The surface this binder covers on its target, a HAD superfamily hydrolase from Flavobacteriaceae, is a patchwork of helices and loops. One side offers aromatic and other greasy side chains among charged ones, and the other is a largely polar stretch of chain. The binder is a three-helix miniprotein of 64 residues.

Target sequence: MTNNYIIFDMDGVLLDSEPMHQEIIYETFQLKGIPFDKTYIQTLTGMSAFPMWEKVKRDAQRTESVEELMQFHRNYFFKRLPEMKVPLVPHIKEVLEKFKNEGKHLSLASSSGRKLIDIFTQQTNIAHYFEVIMSGDDVQYSKPNPEIFLKVAQWYGLPATQFTVIEDSTNGVKAAKSANMKCIGFDNPLSGGQDLSQADLLIHSMQELL

Starting binder: MSEEERKRIREEGKRLASMMEDFFGERGKDIKKMEFLELKKLALDPFFFDDPLVIDAAVEKVLS

Modelled complex:
């Protein structure tokens, strides 16, 4: 890897957050008396929250509004967070250490809100690796728009060609290439259904970067 | 992005925008006068689970 400026996505690259989100949905079902199991929850993977709760409300014949169900889920998620351990992607901490020791400049660019990014990066003790953290609430246009990555480059005052993005998603890879940045696509088994074909390099394990 | 995906995002964004107006209106906030990023930051707390593109579309719809 020849570029000295590396931009990490968060979900599916630094953190394996999908199993945690599924666990919270399952716990929410138990608290609401919704009798669906983890197999049912797997069928919800990839759905936006509003359509997801519309489906659950219909399937479980709930009388609550979709807003009420969504807000219960959101409130429980943040109540549960102090007790949670978000798993790091395997070997990612070794990669962050290696890149830091090589004198690389590390940044984080996530579609998530600043509040959630801060909670996850502090809980996992990786926040200190990143010189720049760009969040969903820092940009008008979400991935696949390149804005979030271009704002990282703008903060450094450097051309896009000096940056490499590490991404696990269709939209993230498209955003990186639209920003005229090199992109490493990480084929995370927990992020199925992504099209990483536009990435410059495909990896299947973070060990490939050690 | 496909035209089908753009249509989905627009339709879901309209529904979420209506929910935002109700949610924040009940809480005494005049969100239609906010700047785009101000409203997006506010919305990313109660609606953070939604698709980022749907949130963008919803904020845009509220402010249109």
């Amino acid at each position: 890897m020849t570029n000295n400026y590396i931009i990490f996505d968060m979900d599916g690259v630094l953190l394996d957050s999908e199993p945690m989100h599924q666990e919270i949905i399952y716990e929410t079902f138990q608290l609401k008396g919704i009798p669906f199991d983890k197999t049912y929850i797997q069928t919800l993977t990839g759905m936006s929250a509003f359509p997801m709760w519309e489906k659950v409300k219909r399937d479980a014949q709930r009388t609550e509004s979709v807003e009420e169900l969504m807000q219960f889920h959101r409130n429980y998620f943040f109540k549960r967070l102090p007790e949670m351990k978000v798993p790091l992607v395997p070997h990612i901490k070794e990669v962050l250490e290696k890149f830091k020791n090589e004198g690389k400049h590390l940044s984080l660019a996530s579609s998530s809100g600043r509040k959630l990014i801060d909670i996850f990066t502090q809980q996992t003790n990786i926040a200190h690796y990143f010189e720049v953290i760009m969040s969903g609430d820092d940009v008008q246009y979400s991935k696949p728009n390149p804005e979030i990555f271009l704002k990282v480059a703008q903060w450094y005052g450097l051309p896009a060609t000096q940056f490499t993005v590490i991404e696990d998603s269709t939209n993230g890879v498209k955003a990186a290439k639209s920003a005229n940045m090199k992109c490493i696509g990480f084929d995370n088994p927990l992020s199925g259904g992504q099209d990483l074909s536009q990435a410059d390099l495909l990896i299947h394990s973070m060990q490939e970067l050690l | 992005m496909s035209e089908e995906e753009r249509k989905r995002i627009r339709e879901e964004g309209k529904r979420l925008a209506s929910m935002m107006e109700d949610f924040f209106g009940e809480r005494g906030k005049d969100i239609k006068k906010m700047e785009f990023l101000e409203l997006k930051k506010l919305a990313l707390d109660p609606f953070f689970f939604d698709d980022p593109l749907v949130i963008d579309a919803a904020v845009e719809k509220v402010l249109s």

None of these binders has been made or assayed, so every structure and binding effect is a prediction. Each candidate is built from, and compared with, the best design so far, called the working design.

What does D56->S do in the binder's third helix?

Result: It is strongly disfavored by the calculation. D56 hydrogen-bonds to both the backbone and side chain of target S142, and with serine the binder cannot be placed reliably. Serine probably lacks the reach and charge to hold that loop.

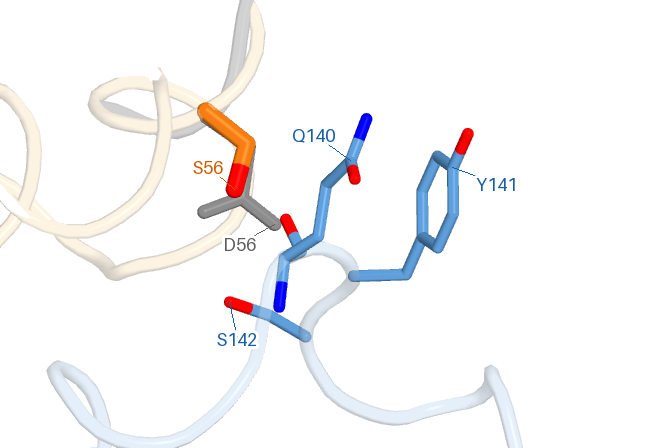
D56->S overlaid on the earlier pose near target Q140, Y141 and S142, with the old side chain gray, the new one orange and target residues blue. These views use one predicted model apiece and draw its polar contacts as dashes; the discussion ignores those that don't recur across predictions.

How does L37->V fare in the second helix?

Result: This substitution is predicted to destabilize the complex severely. L37 rests against target D138 and V139, while the valine version finds no dependable binding position. The shorter, beta-branched side chain may fall short of the target and suit the helix less well.

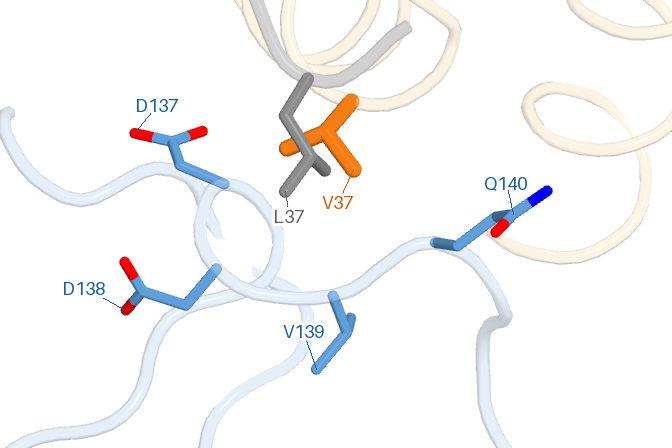
L37->V beside target D137, D138, V139 and Q140.

What about L16->F in the first helix?

Result: The candidate is inferior by the score. L16 has no persistent target contact at this stage, and phenylalanine reaches target F50. However, binder L37 loses touch with target D138, suggesting that the larger ring shifts the fit elsewhere.

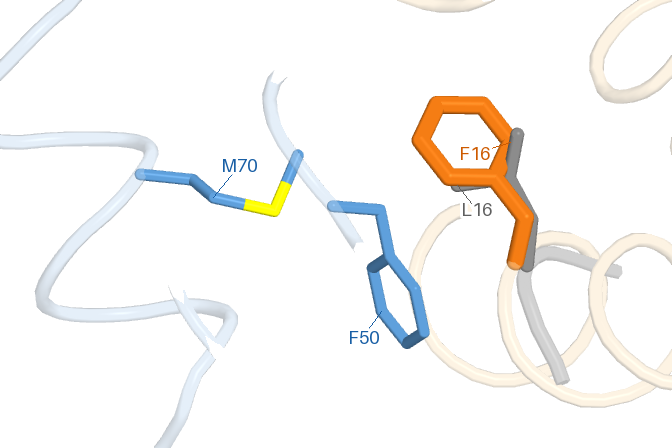
L16->F with target F50 and M70.

What happens with E12->K + K40->R + D50->K + D56->G?

Result: The set is expected to reduce affinity sharply. In the working design, all these binder positions make hydrogen bonds: E12 to target S48, K40 to the backbone of G136 and V139, D50 to the backbone of A49 and F50, and D56 to S142. The candidate has no reliable pose, and the blame cannot be assigned to any one substitution.

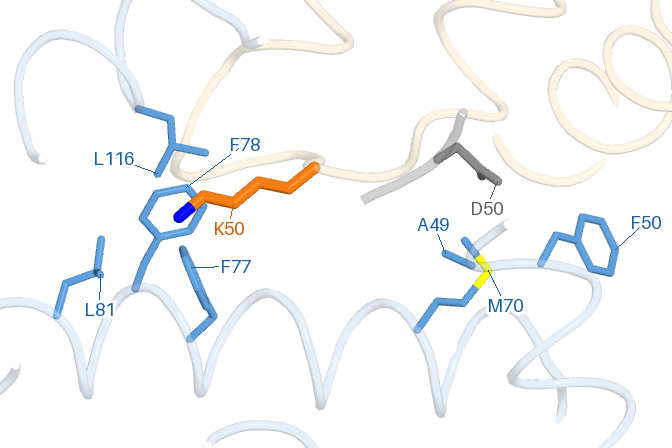
D50->K overlaid on the earlier pose, with target A49, F50, M70 and F77 among the residues drawn.

How does the second helix respond to K40->Y?

Result: The calculation disfavors it heavily. Lysine's flexible chain brings its amino group to the target backbone at G136 and V139. Tyrosine yields no convincing complex, plausibly because a rigid, neutral ring cannot serve those carbonyl oxygens in the same way.

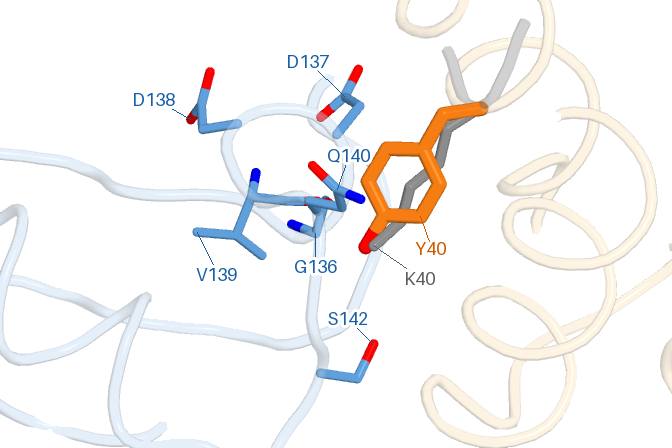
K40->Y near target G136, V139 and S142.

What does L37->K bring?

Result: It is predicted to destabilize the complex. Lysine keeps leucine's contact with target V139, reaches Q140 and hydrogen-bonds to the backbone of D138. It also puts a positive charge near target K151, and that repulsion may outweigh the gains.

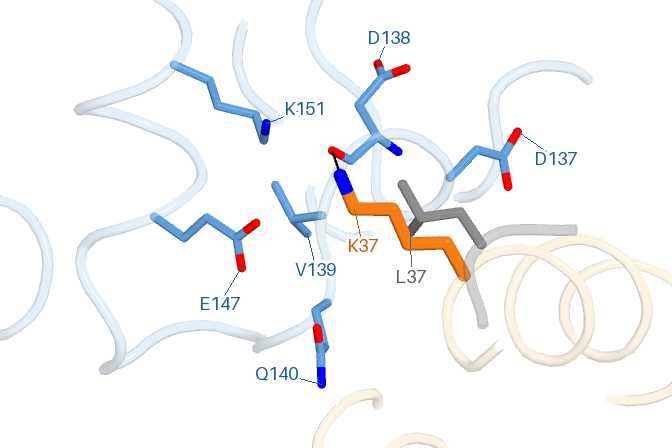
L37->K with target D138, V139, Q140 and K151.

What is the effect of F48->Y, in the loop after the binder's second helix?

Result: Affinity is expected to fall. Binder F48 nestles among target R74, F77, F78 and L116, whereas tyrosine retains only F77 and F78. Binder D45 also loses its salt bridge to target K115, and binder L53 its contact with S142. The added hydroxyl may force the ring to sit differently.

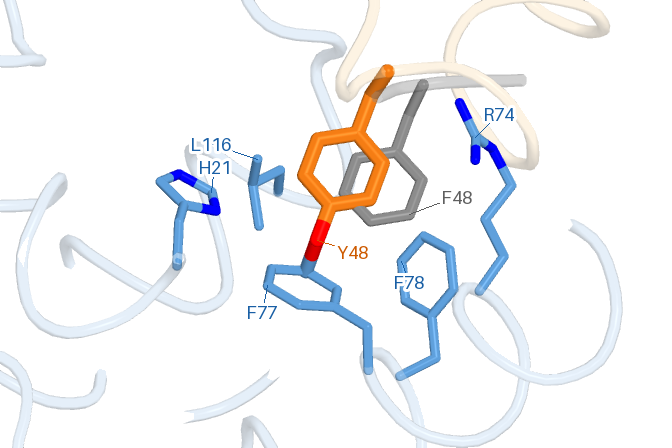
F48->Y among target R74, F77, F78 and L116.

And F36->T, in the second helix?

Result: This one is inferior by the score. Threonine still touches target Q140, as phenylalanine did, but binder K40 loses its hydrogen bond to G136 and binder L53 separates from S142. The large ring may help seat this side of the binder.

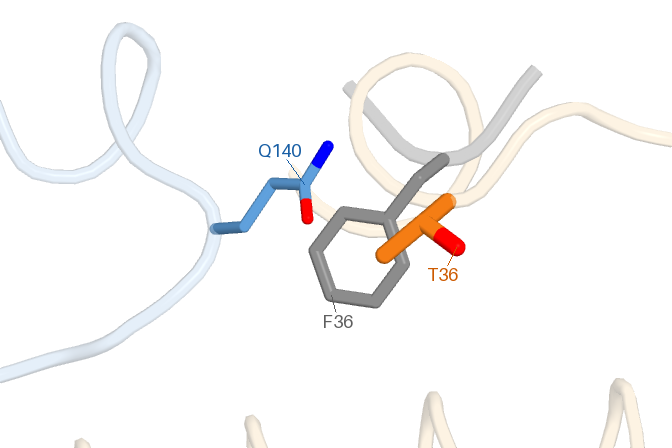
F36->T next to target Q140.

What follows from D50->N in the binder's loop?

Result: It is favored by the calculation and joins the working design. Asparagine preserves aspartate's hydrogen bonds to the backbone of target A49 and F50, adds one to S48 and lies snugly against A49. Binder L16 now meets target F50, and binder F47 meets M70. An amide can donate as well as accept hydrogen bonds and is easier to bury than a charge, which may explain the gain.

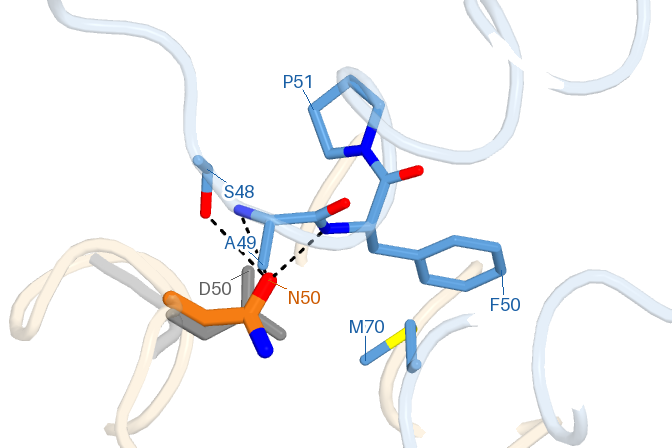
D50->N beside target S48, A49 and F50.

What comes of L44->Y in the second helix?

Result: A large loss of affinity is expected. L44 lies against target G136 and D137, and with tyrosine the pose becomes uncertain. So close to the target's backbone, there is probably little room for a long aromatic side chain.

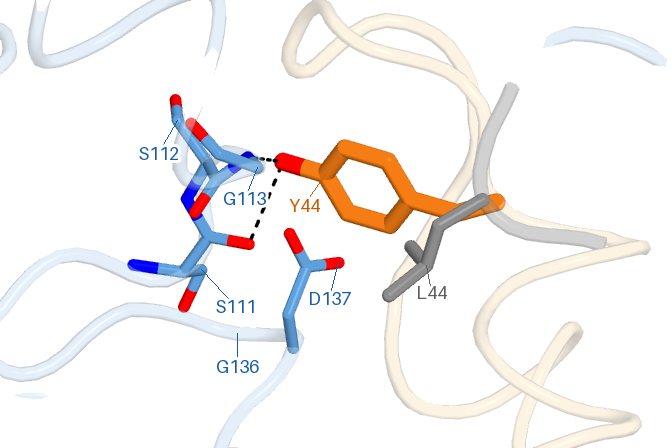
L44->Y near target G113, G136 and D137.

How does E12->D + R15->W + L44->A + D51->T compare?

Result: It is far inferior by the score. Beforehand, binder E12 touches target P51, R15 leans on F50 and forms a salt bridge with E54, L44 covers G136 and D137, and D51 bonds through its backbone to S48. No trustworthy pose emerges afterward. Tryptophan cannot keep the salt bridge and alanine covers less surface, but their effects cannot be separated from the rest.

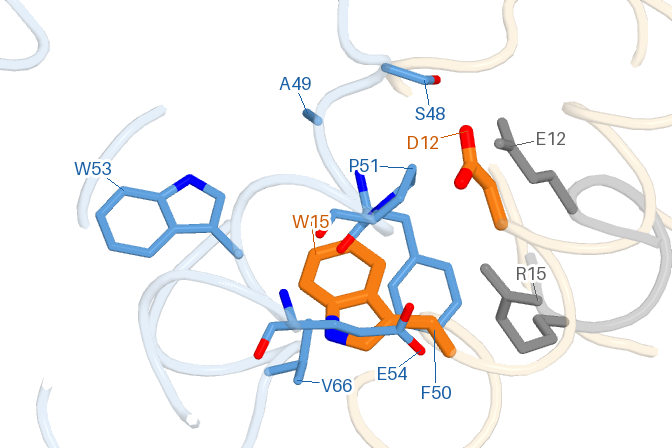
R15->W and E12->D overlaid on the earlier pose near target S48, F50, P51 and E54.

What does F47->T do in the binder's loop?

Result: The complex is predicted to be greatly destabilized. F47 sits against target M70, a natural pairing of aromatic ring and methionine, and the threonine version does not settle into a clear position. A small polar residue may remove both that contact and support for the loop.

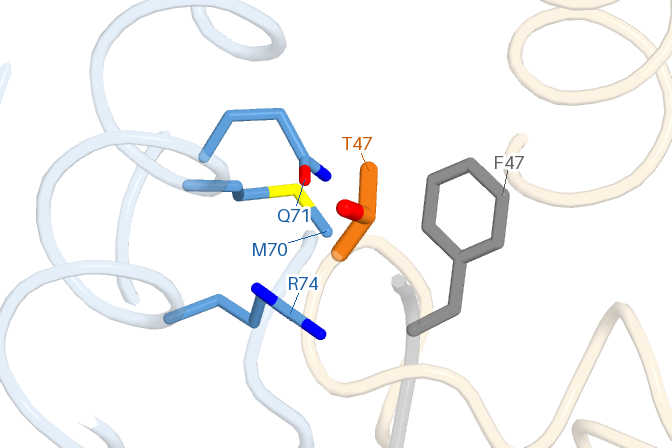
F47->T overlaid on the earlier pose near target M70, Q71 and R74.

Where does K40->Q + D45->W + D51->N + V54->W lead?

Result: The calculation strongly disfavors the combination. It replaces binder K40, bonded to the target's V139 backbone, and D45, which forms salt bridges with R74 and K115. Binder D51 bonds through its backbone to target S48, which V54 only grazes. The candidate cannot be positioned with confidence. Lost charges and added bulk are both possible causes.

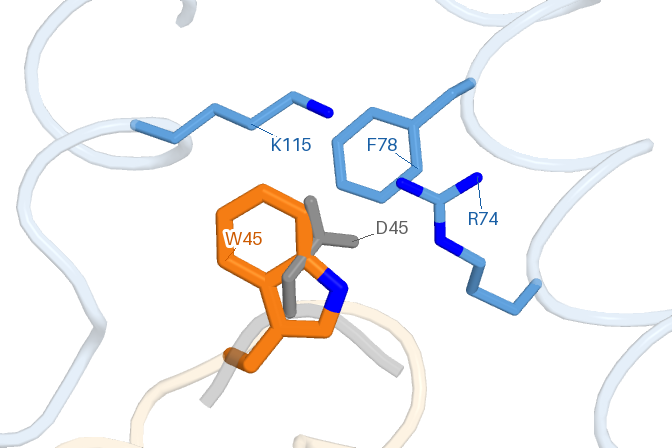
D45->W overlaid on the earlier pose near target R74, F78 and K115.

What about P46->T at the end of the second helix?

Result: It is predicted to stabilize the complex and is carried forward. Threonine keeps proline's backbone hydrogen bond to target Q71. Binder K41 gains a salt bridge to target D137 and binder F49 contacts H21, while binder D45 loses its salt bridge to R74 and N50 its bond to A49. Removing proline may let the backbone adjust, though this exchange of contacts does not clearly explain the gain.

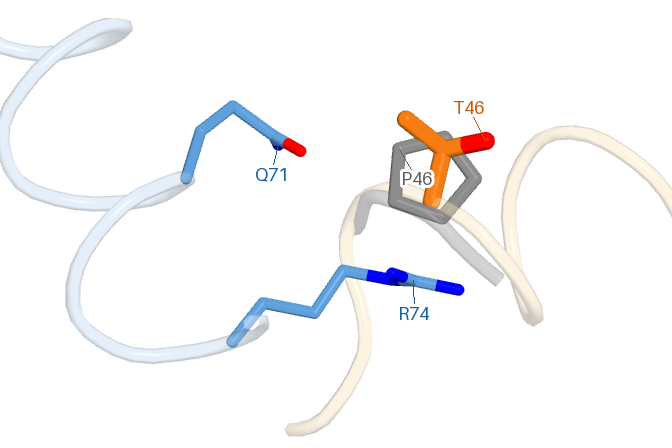
P46->T beside target Q71 and R74.

What is the outcome of K29->L + E35->T + T46->Y + F48->P?

Result: The set is expected to enhance affinity and becomes the working design. Binder positions 29 and 35 make no lasting target contact before or after. Y46 keeps the backbone bond to target Q71 and also lies against R74, while P48 retains contact with R74 but gives up F77. Binder F49 reaches R74 too, and N50 recovers its bond to target A49. Closer packing around the arginine may help, but no single substitution can take the credit.

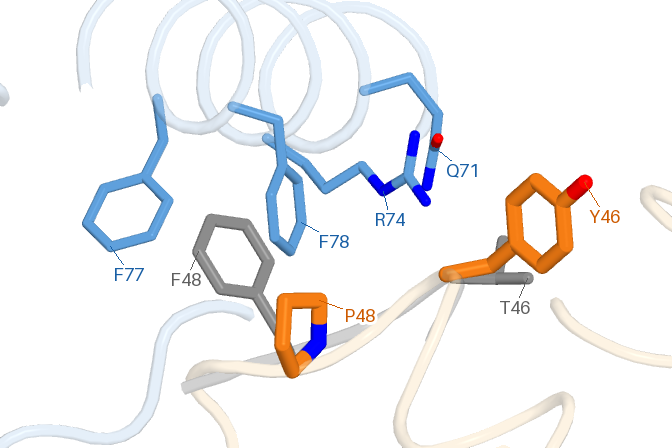
F48->P and T46->Y with target Q71, R74, F77 and F78.

This candidate is the best overall, far superior to the start by the score, with a confidently modelled interface. Relative to the start, it carries K29->L + E35->T + P46->Y + F48->P + D50->N.

Final binder: MSEEERKRIREEGKRLASMMEDFFGERGLDIKKMTFLELKKLALDYFPFNDPLVIDAAVEKVLS

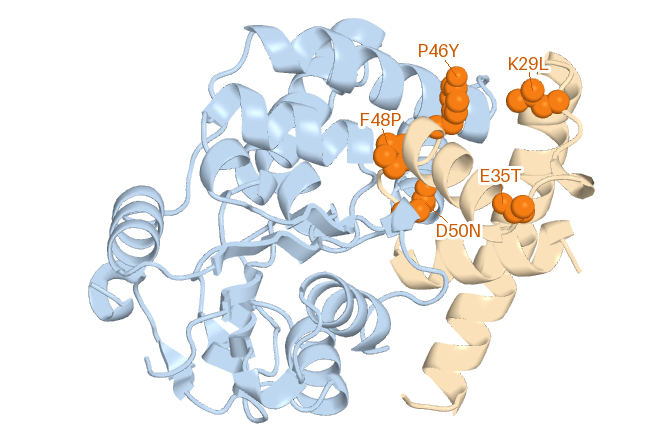
The final complex, with the target pale blue, the binder pale orange and side chains that differ from the start as orange spheres.

For this target, the predictions favor a binder that holds both sides of the site. Along target G136 to S142, they favor aspartate at binder position 56 and lysine at 40 for hydrogen bonding, leucines at 37 and 44, and phenylalanine at 36. In the binder's loop, they favor a neutral amide at 50, facing target S48 to F50, and phenylalanine over threonine at 47. The best model also surrounds target R74 with binder Y46, P48 and F49, and covers target F50 with binder R15, L16 and M19, although these are not individually shown to be essential.

The calculations argue against shortening binder residues 36, 37, 47 or 56, placing a positive charge near target K151, or introducing phenylalanine at binder position 16 or tyrosine at 40, 44 or 48.